Student: The target is a YhbY family RNA-binding protein from Planctomycetota, possibly a single domain of it: MLDGKTARALRARANRLDAALTVGDGEPSESVLRHVSAVLDAQELVKVRVSTDDRDACHRVAAQLAENLGCELVQVVGRVAVLYRGATGGSAQPSAAS

The starting binder is an antibody Fv: VH: QVQLQQSDAELVKPGASVKISCKASGYVSPDAFMHWVKQKPEQGLEWIGYIILGYDYTKYNEKFKGKATLTADKSSSTAYMQLNSLTSEDSAVYFCKMGIEGYWGQGTTLTVSS VL: DIVMTQSQKFMSTSLGNRVSVTCKASQNVDKFVAWFQQKPGQSPKTLIYSASYRHSGVPDRFTGSGSGTDFTLTINNVQSEDLAEYFCQQSFSYPFTFGGGTKLEIK

Predicted structure:
Amino acid sequence: MLDGKTARALRARANRLDAALTVGDGEPSESVLRHVSAVLDAQELVKVRVSTDDRDACHRVAAQLAENLGCELVQVVGRVAVLYRGATGGSAQPSAAS
Amino acid sequence: QVQLQQSDAELVKPGASVKISCKASGYVSPDAFMHWVKQKPEQGLEWIGYIILGYDYTKYNEKFKGKATLTADKSSSTAYMQLNSLTSEDSAVYFCKMGIEGYWGQGTTLTVSS
Amino acid sequence: DIVMTQSQKFMSTSLGNRVSVTCKASQNVDKFVAWFQQKPGQSPKTLIYSASYRHSGVPDRFTGSGSGTDFTLTINNVQSEDLAEYFCQQSFSYPFTFGGGTKLEIK
């Protein structure tokens, strides 16, 4: 979990990123997980677009990505999930996600 | 800080069913995962499945399909696992675990004895 | 199912020493490995996620490393409270699977 100050900084940084990939609304595939993991390793922060008309499906896919990867779900805006796995992720005492 | 409180130990006869509860205190996101894990001293830890609390979405280990049923009550932040058609092989300690944060409940001991 | 193998079931060490607990996956699981500590009579506690990221409140002397199939949990400057069993778990492919555990004794 991220504290409120860190989460706000990450949201601000994410606003200027393009989505690194687009995924469907099914359970994330192994290739998707590897791809997102590689981006997180390189950049700590990634945007993933979920191709769906269903807001709940978008949130589910975002949560599944975070869960499998062991990373933070920073936010979901529209159909875009913002994920974070940084050097401070394991040492921080984050609050519950908003 | 989330704390997970599980229901008390159960002693039951073969063929019965039990329903184990796991109540989360504190704030819990609707995107939160509640995993269930079985522990036997000789067989270690086995992942049973999870439920995503806000969406009632479940995923099961195939080994436990038909044995376990996962549900949740969103209003009380409580997850449940029902175990059916109990045999001595189901005797174990069962844990709930909150997903990314890795918070674990205290465990519920199930003893199936004739 | 992906088998996670911890080849050492028991390890013994002295206070202050460095120990390494290993875990091998039967298939490539990238970095999707977590480590758990279970002290006698207690529920497990998460130490490491994503192979190398420490969970909140975990001391710096615990470090994780590896990717692909070979993973290591290293405990530096072993303390008496590190008496526990250590498990790895993969979250790359369903079903999620755990290693068999490694019990650490402190002399």
């Amino acid at each position: 979990m991220l504290d409120g100050k860190t989460a706000r900084a990450l949201r601000a940084r994410a606003n200027r990123l393009d989505a690194a990939l687009t995924v469907g609304d099914g359970e994330p595939s192994e290739s998707v997980l590897r791809h997102v993991s590689a981006v997180l390793d390189a950049q700590e922060l990634v945007k993933v677009r979920v191709s769906t008309d269903d807001r709940d499906a978008c949130h589910r896919v975002a949560a599944q990505l975070a869960e499998n990867l062991g990373c933070e779900l920073v936010q979901v805006v529209g159909r875009v999930a913002v994920l974070y796995r940084g050097a401070t992720g394991g040492s921080a005492q984050p609050s519950a996600a908003s | 800080q989330v704390q997970l409180q599980q229901s008390d130990a159960e002693l039951v006869k073969p063929g019965a069913s039990v329903k184990i509860s796991c109540k989360a205190s504190g704030y819990v996101s609707p995107d939160a995962f509640m995993h269930w894990v079985k522990q036997k001293p000789e067989q270690g830890l086995e992942w049973i499945g999870y439920i995503i609390l806000g969406y009632d979405y479940t995923k099961y280990n195939e080994k436990f399909k038909g044995k376990a049923t996962l549900t949740a009550d969103k209003s009380s932040s409580t997850a449940y696992m029902q175990l059916n058609s109990l045999t001595s092989e189901d005797s174990a300690v069962y844990f709930c675990k909150m997903g990314i944060e890795g918070y674990w409940g205290q465990g519920t001991t199930l003893t199936v004895s004739s | 199912d992906i088998v996670m193998t911890q080849s050492q079931k028991f390890m013994s060490t002295s206070l202050g020493n460095r120990v390494s607990v290993t875990c091998k996956a039967s298939q490539n699981v990238d970095k999707f490995v977590a480590w758990f500590q279970q002290k006698p009579g207690q529920s497990p506690k998460t130490l490491i996620y994503s192979a190398s990221y420490r969970h909140s409140g975990v001391p710096d002397r615990f470090t994780g490393s590896g990717s692909g199939t070979d993973f290591t949990l290293t405990i530096n400057n072993v303390q008496s409270e590190d008496l526990a069993e250590y498990f790895c778990q993969q979250s790359f492919s369903y079903p999620f699977t755990f290693g068999g555990g490694t019990k650490l004794e402190i002399k």

Where do they meet?

Tutor: Mainly on target helices bearing E30, L33 and R34, and D56 through L69. The heavy chain lies around A63, Q64 and E67, while the light chain covers L33 and L69 and reaches the loop at R85. Binder residues take H: or L: for heavy or light, target residues have no prefix, and numbering is sequential along each chain. Every structure and outcome here is computed, and none is measured.

Student: Each step starts from the best design so far, the parent. What does H:F33K do?

Tutor: It ranks far lower. In CDR-H1, H:F33 rests against A63, Q64 and E67, and with lysine there is no reliable model of the complex. A flexible, charged chain probably cannot replace that broad ring, even with acidic E67 nearby.

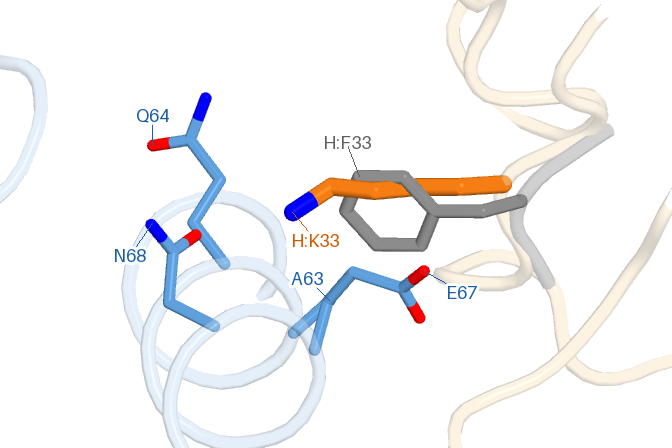
H:F33K is laid onto the parent's pose near A63, Q64 and E67, with the old side chain gray, the new one orange and target residues blue. Throughout, dashed lines are the polar contacts of just the one model drawn; only those that persist from model to model count as bonds in the text.

Student: And L:Y53R, in CDR-L2?

Tutor: That is a predicted gain and becomes the parent. Tyrosine lies against R85. Arginine keeps that contact and adds a hydrogen bond to the G86 backbone, which seems to outweigh bringing two positive charges together.

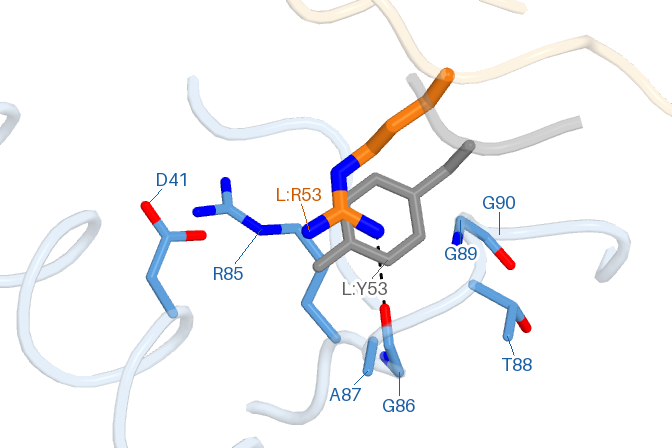
L:Y53R is shown with R85, G86 and A87.

Student: What about H:Y50L, in CDR-H2?

Tutor: It underperforms badly in silico. The tyrosine hydrogen-bonds to Q64, whereas leucine has no hydroxyl and finds no lasting partner. H:Y55 gains contact with D56, but H:Y57 loses its packing against E27. Tyrosine's reach and polar tip probably both matter.

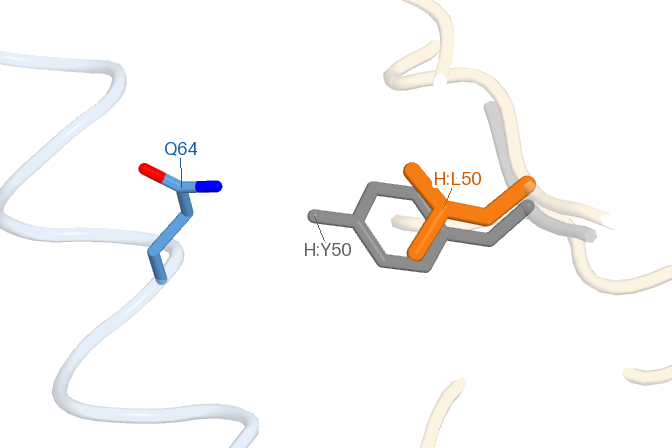
H:Y50L is shown beside Q64.

Student: Suppose H:F33L and H:Y50S come together.

Tutor: The pair is predicted to bind worse. Leucine still touches A63 and E67, but neither new residue holds Q64. The pose shifts, H:D31 moves from A63 to L73, and H:I100 loses its backbone hydrogen bond to E67. New contacts, such as H:I100 with G70, may explain why the loss is milder than with H:Y50L.

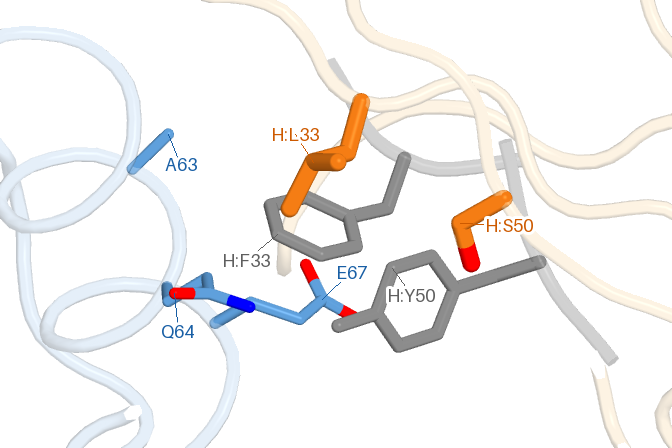
H:F33L and H:Y50S appear with A63, Q64 and E67.

Student: How does H:Y27G fare in CDR-H1?

Tutor: It is predicted to be neutral, so the parent stays. Tyrosine only grazes A97 in the target's tail, and glycine grazes A96, so there seems little to lose. A salt bridge appears between L:D30 and R34 without improving the rank.

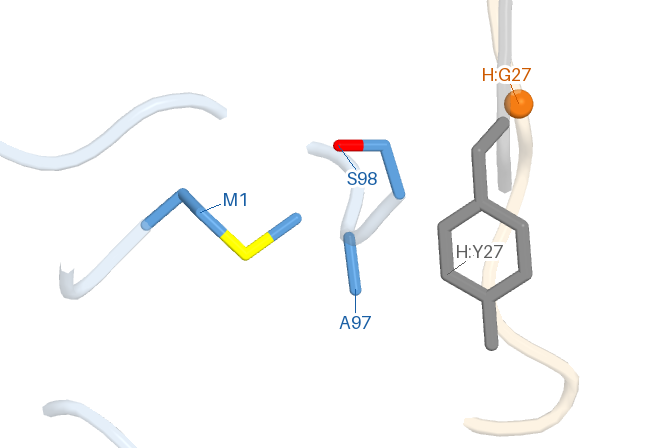
H:Y27G is shown with M1, A97 and S98.

Student: What happens with H:Y55N plus L:F96G?

Tutor: A large predicted loss. In the parent, H:Y55 of CDR-H2 lies against the target's H59 and hydrogen-bonds to it, while L:F96 of CDR-L3 brushes N68. The variant cannot be placed with confidence. Removing two rings may cost both contact and loop support, but their shares cannot be separated.

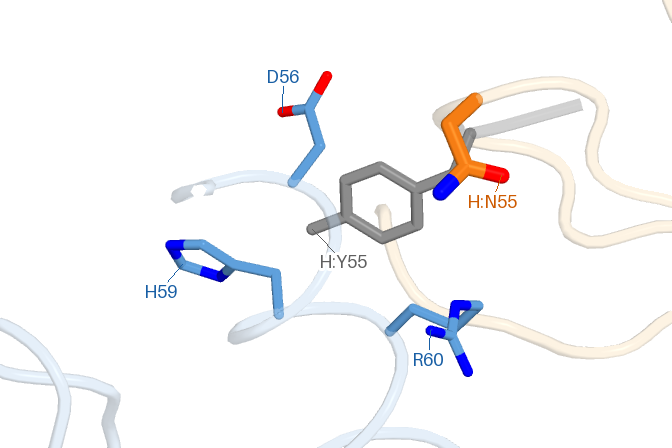
H:Y55N is overlaid on the parent's pose near D56, H59 and R60.

Student: And L:F32M, in CDR-L1?

Tutor: This outperforms the parent in silico and is carried forward. The parent's phenylalanine contacts only L69, while methionine reaches L33, N68 and L69. The pose shifts, with new hydrogen bonds from the L:N28 backbone to R34, L:D30 to S37, and L:S50 to the L69 backbone. A flexible hydrophobic chain plausibly fits this patch better and lets its neighbours settle.

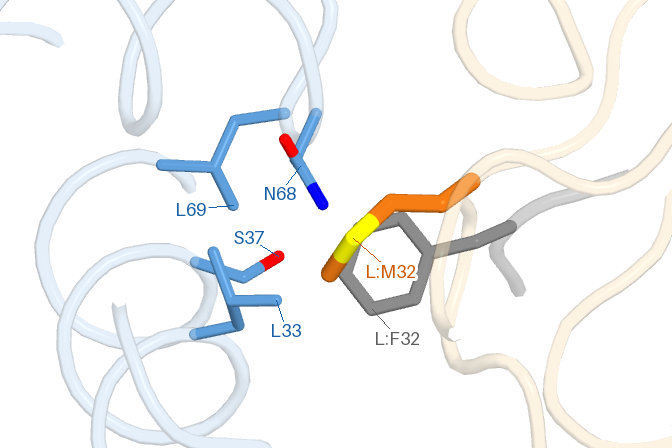
L:F32M appears among L33, S37, N68 and L69.

Student: What does L:F92L do in CDR-L3?

Tutor: It ranks about the same and is not kept. Leucine covers E30, L33 and R34 just as phenylalanine does, which suggests that an aromatic ring is optional here.

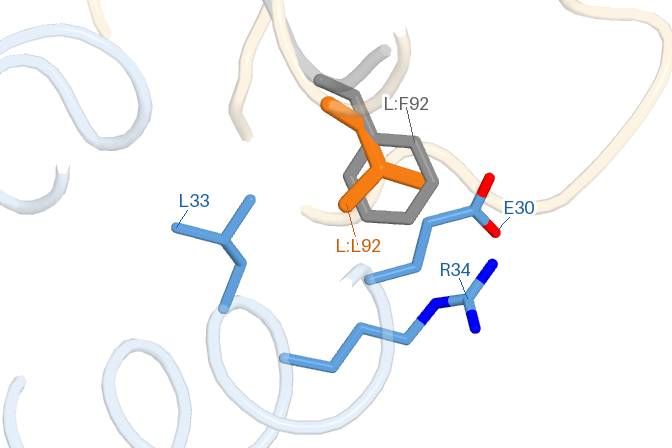
L:F92L is shown with E30, L33 and R34.

Student: How about H:I52D with H:Y55V, both in CDR-H2?

Tutor: They are predicted to be strongly deleterious. In the parent, H:I52 skims R60 and Q64, and H:Y55 rests on H59. The variant adopts a different pose, with aspartate hydrogen-bonded to S51 and valine against T22. Those contacts probably reflect displacement from the original site, and neither mutation can be blamed alone.

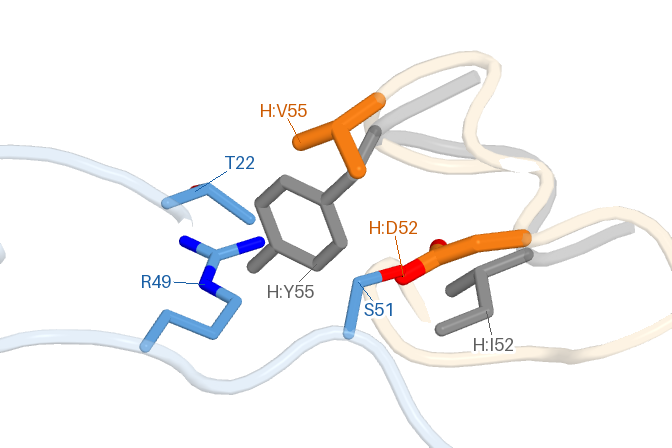
H:I52D and H:Y55V appear near T22, R49 and S51, with the parent laid onto the new pose.

Student: And H:G99S, in CDR-H3?

Tutor: No real change is predicted, and glycine stays. Either residue makes only marginal contact with E67.

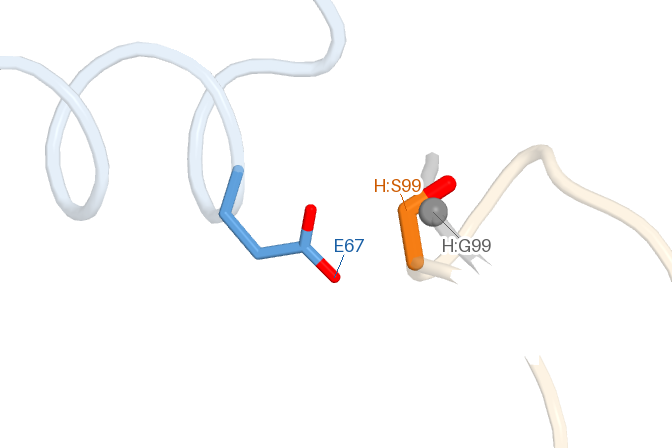
H:G99S is shown beside E67.

Student: What comes of H:F33W?

Tutor: It is predicted to bind far worse. Phenylalanine's fit against A63, Q64 and E67 gives way to no dependable pose. Tryptophan is aromatic but bulkier, so together with the lysine result this suggests a spot selective for both shape and chemistry.

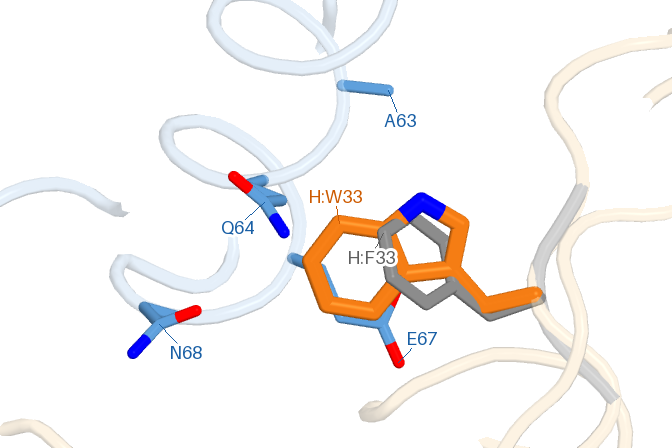
H:F33W is overlaid on the parent's pose near A63, Q64 and E67.

Student: What about H:Y55K with H:E101K?

Tutor: The pair ranks higher and becomes the parent. H:K55 keeps tyrosine's contact with H59, adds R60 and forms a salt bridge with D56. In CDR-H3, H:E101 sits close to the similarly charged E72. Lysine turns that into a salt bridge, hydrogen-bonds to the C71 backbone and lies against G70, which L:Y49 releases. Both lysines complement acidic residues, a likely reason for the gain, though neither is tested alone.

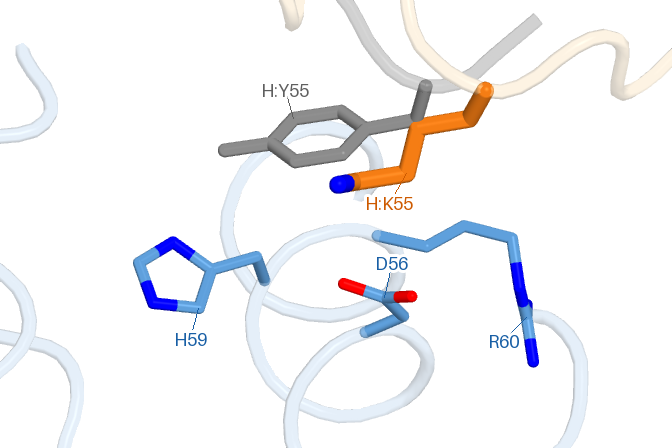
H:Y55K is shown with D56, H59 and R60.

Student: How does L:F92L do on this parent?

Tutor: Again it is predicted to be neutral, and phenylalanine stays. Leucine retains E30, L33 and R34 and adds a backbone hydrogen bond to N68. L:Q27 and L:S93 gain contacts with E30, while L:N28 loses its packing against R34. Extra contacts need not raise the rank.

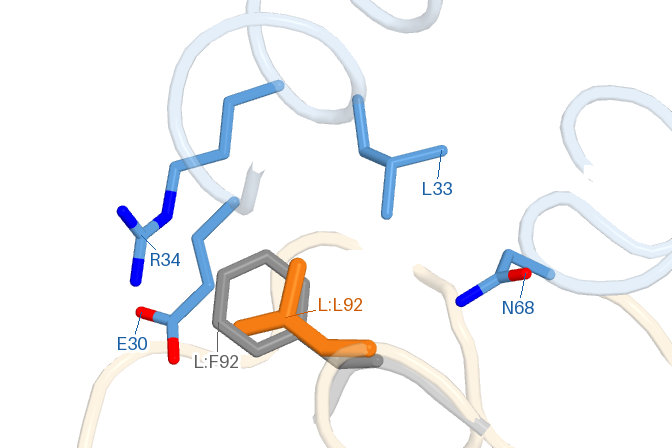
L:F92L appears with E30, L33, R34 and N68.

Student: And H:D31S, in CDR-H1?

Tutor: It ranks level with the parent and is not adopted. Aspartate rests on A63, which serine hardly reaches. The hydrogen bonds from H:K101 to C71 and L:R53 to A87 also disappear, so the contacts do not explain the tolerance.

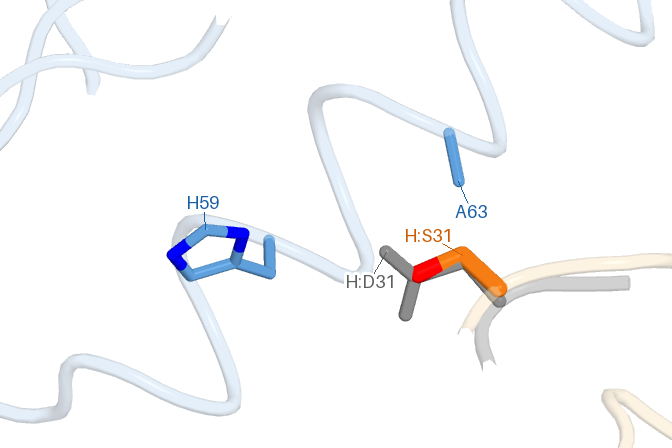
H:D31S is shown near H59 and A63.

Student: What do L:Y49W and L:F92R do together?

Tutor: They underperform by a wide margin in silico. The framework residue L:Y49 grazes G70 and E72, and tryptophan sits more firmly on G70. Arginine at L:92 forms a salt bridge with E30, but gives up L33 and approaches the positive R34. L:N28 and L:D30 lose their hydrogen bonds to R34 and S37. Trading hydrophobic contact for charge may be the cost, though tryptophan could contribute.

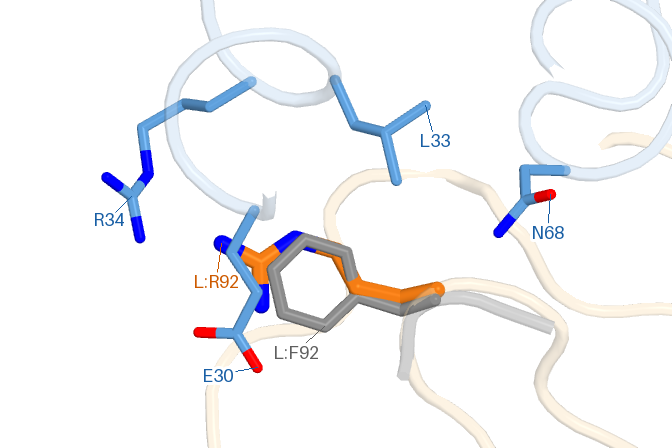
L:F92R appears with E30, L33 and R34.

Student: Suppose H:G99S is paired with L:S91V.

Tutor: The rank is essentially unchanged, and neither is kept. H:S99 now hydrogen-bonds to E67, which glycine only brushes. In CDR-L3, valine keeps the hydrogen bond from its own backbone to N68 but loses serine's other contacts with that residue. The H:K55 salt bridge to D56 also goes, so gains and losses may cancel.

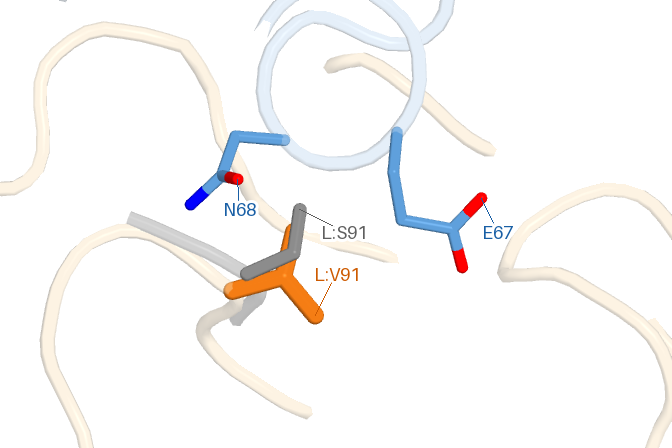
L:S91V is shown beside E67 and N68.

Student: And H:D31E with L:F92E?

Tutor: That combination ranks far lower. The parent's residues touch A63 and the E30, L33 and R34 patch respectively, but the variant yields no trustworthy pose. Glutamate at L:92 might repel E30 and cover L33 poorly, although its effect cannot be separated from that of H:D31E.

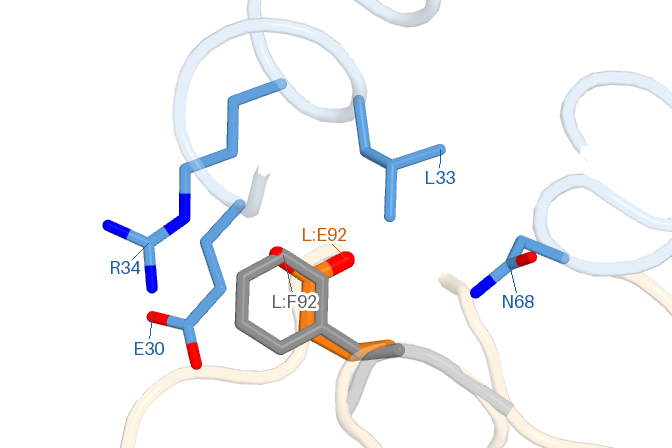
L:F92E is overlaid on the parent's pose near E30, L33 and R34.

Student: What about L:F92H alone?

Tutor: It is a predicted loss. Histidine keeps E30 and R34 and even hydrogen-bonds to R34, but no longer reaches L33. Packing of H:I52 against R60 and L:S52 against T88 also goes. Since leucine is tolerated, and the arginine and glutamate variants are not, hydrophobic cover for L33 looks like this position's job.

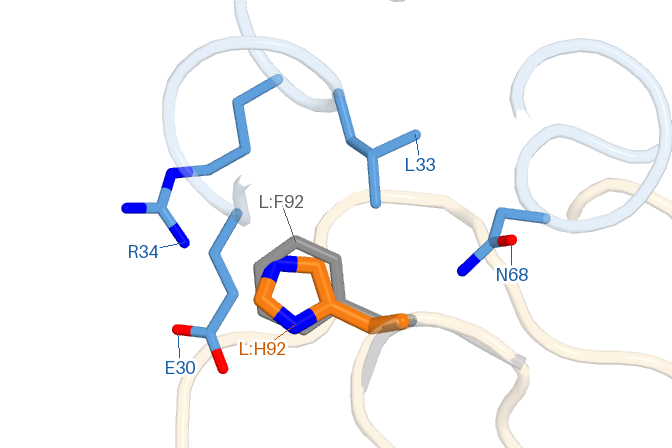
L:F92H is shown with E30, L33 and R34.

Student: Which design is best overall?

Tutor: The one carrying L:Y53R, L:F32M, H:Y55K and H:E101K. It ranks far higher than the start, and its interface is confidently predicted: VH: QVQLQQSDAELVKPGASVKISCKASGYVSPDAFMHWVKQKPEQGLEWIGYIILGKDYTKYNEKFKGKATLTADKSSSTAYMQLNSLTSEDSAVYFCKMGIKGYWGQGTTLTVSS VL: DIVMTQSQKFMSTSLGNRVSVTCKASQNVDKMVAWFQQKPGQSPKTLIYSASRRHSGVPDRFTGSGSGTDFTLTINNVQSEDLAEYFCQQSFSYPFTFGGGTKLEIK

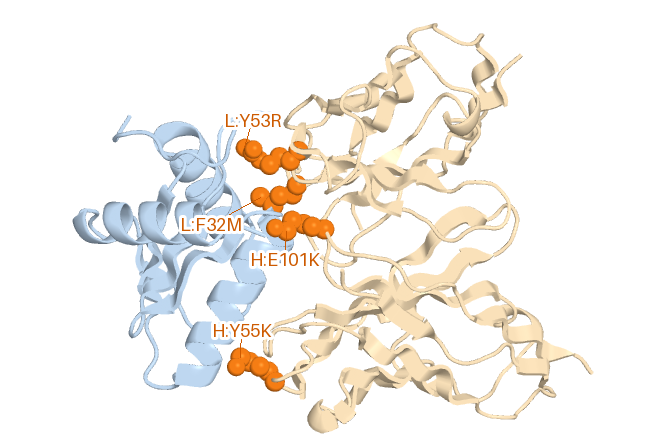
The whole final complex shows the target in pale blue and the binder in pale orange, with side chains that differ from the start as orange spheres.

Student: So what does this target want from a binder?

Tutor: The predictions favor keeping phenylalanine at H:33 against A63, Q64 and E67, and tyrosine at H:50 to hydrogen-bond with Q64. H:H35 and H:I100 also hold E67, and H:Y57 and H:K59 hold E27, though no step tests them. On the light chain, the predictions favor hydrophobic side chains around the target's L33: methionine at L:32, and phenylalanine or leucine at L:92. Around that core they favor long, positive side chains, with lysines at H:55 and H:101, as a pair, facing D56 and E72, and arginine at L:53 reaching the backbone of G86 and A87.

They argue against lysine or tryptophan at H:33, leucine at H:50, and polar replacements at L:92. Shorter side chains at H:55 are also suspect, though these, like the charged residues at L:92, appear only alongside other mutations. In these models, a new hydrogen bond or salt bridge tends to help when the existing packing survives with it.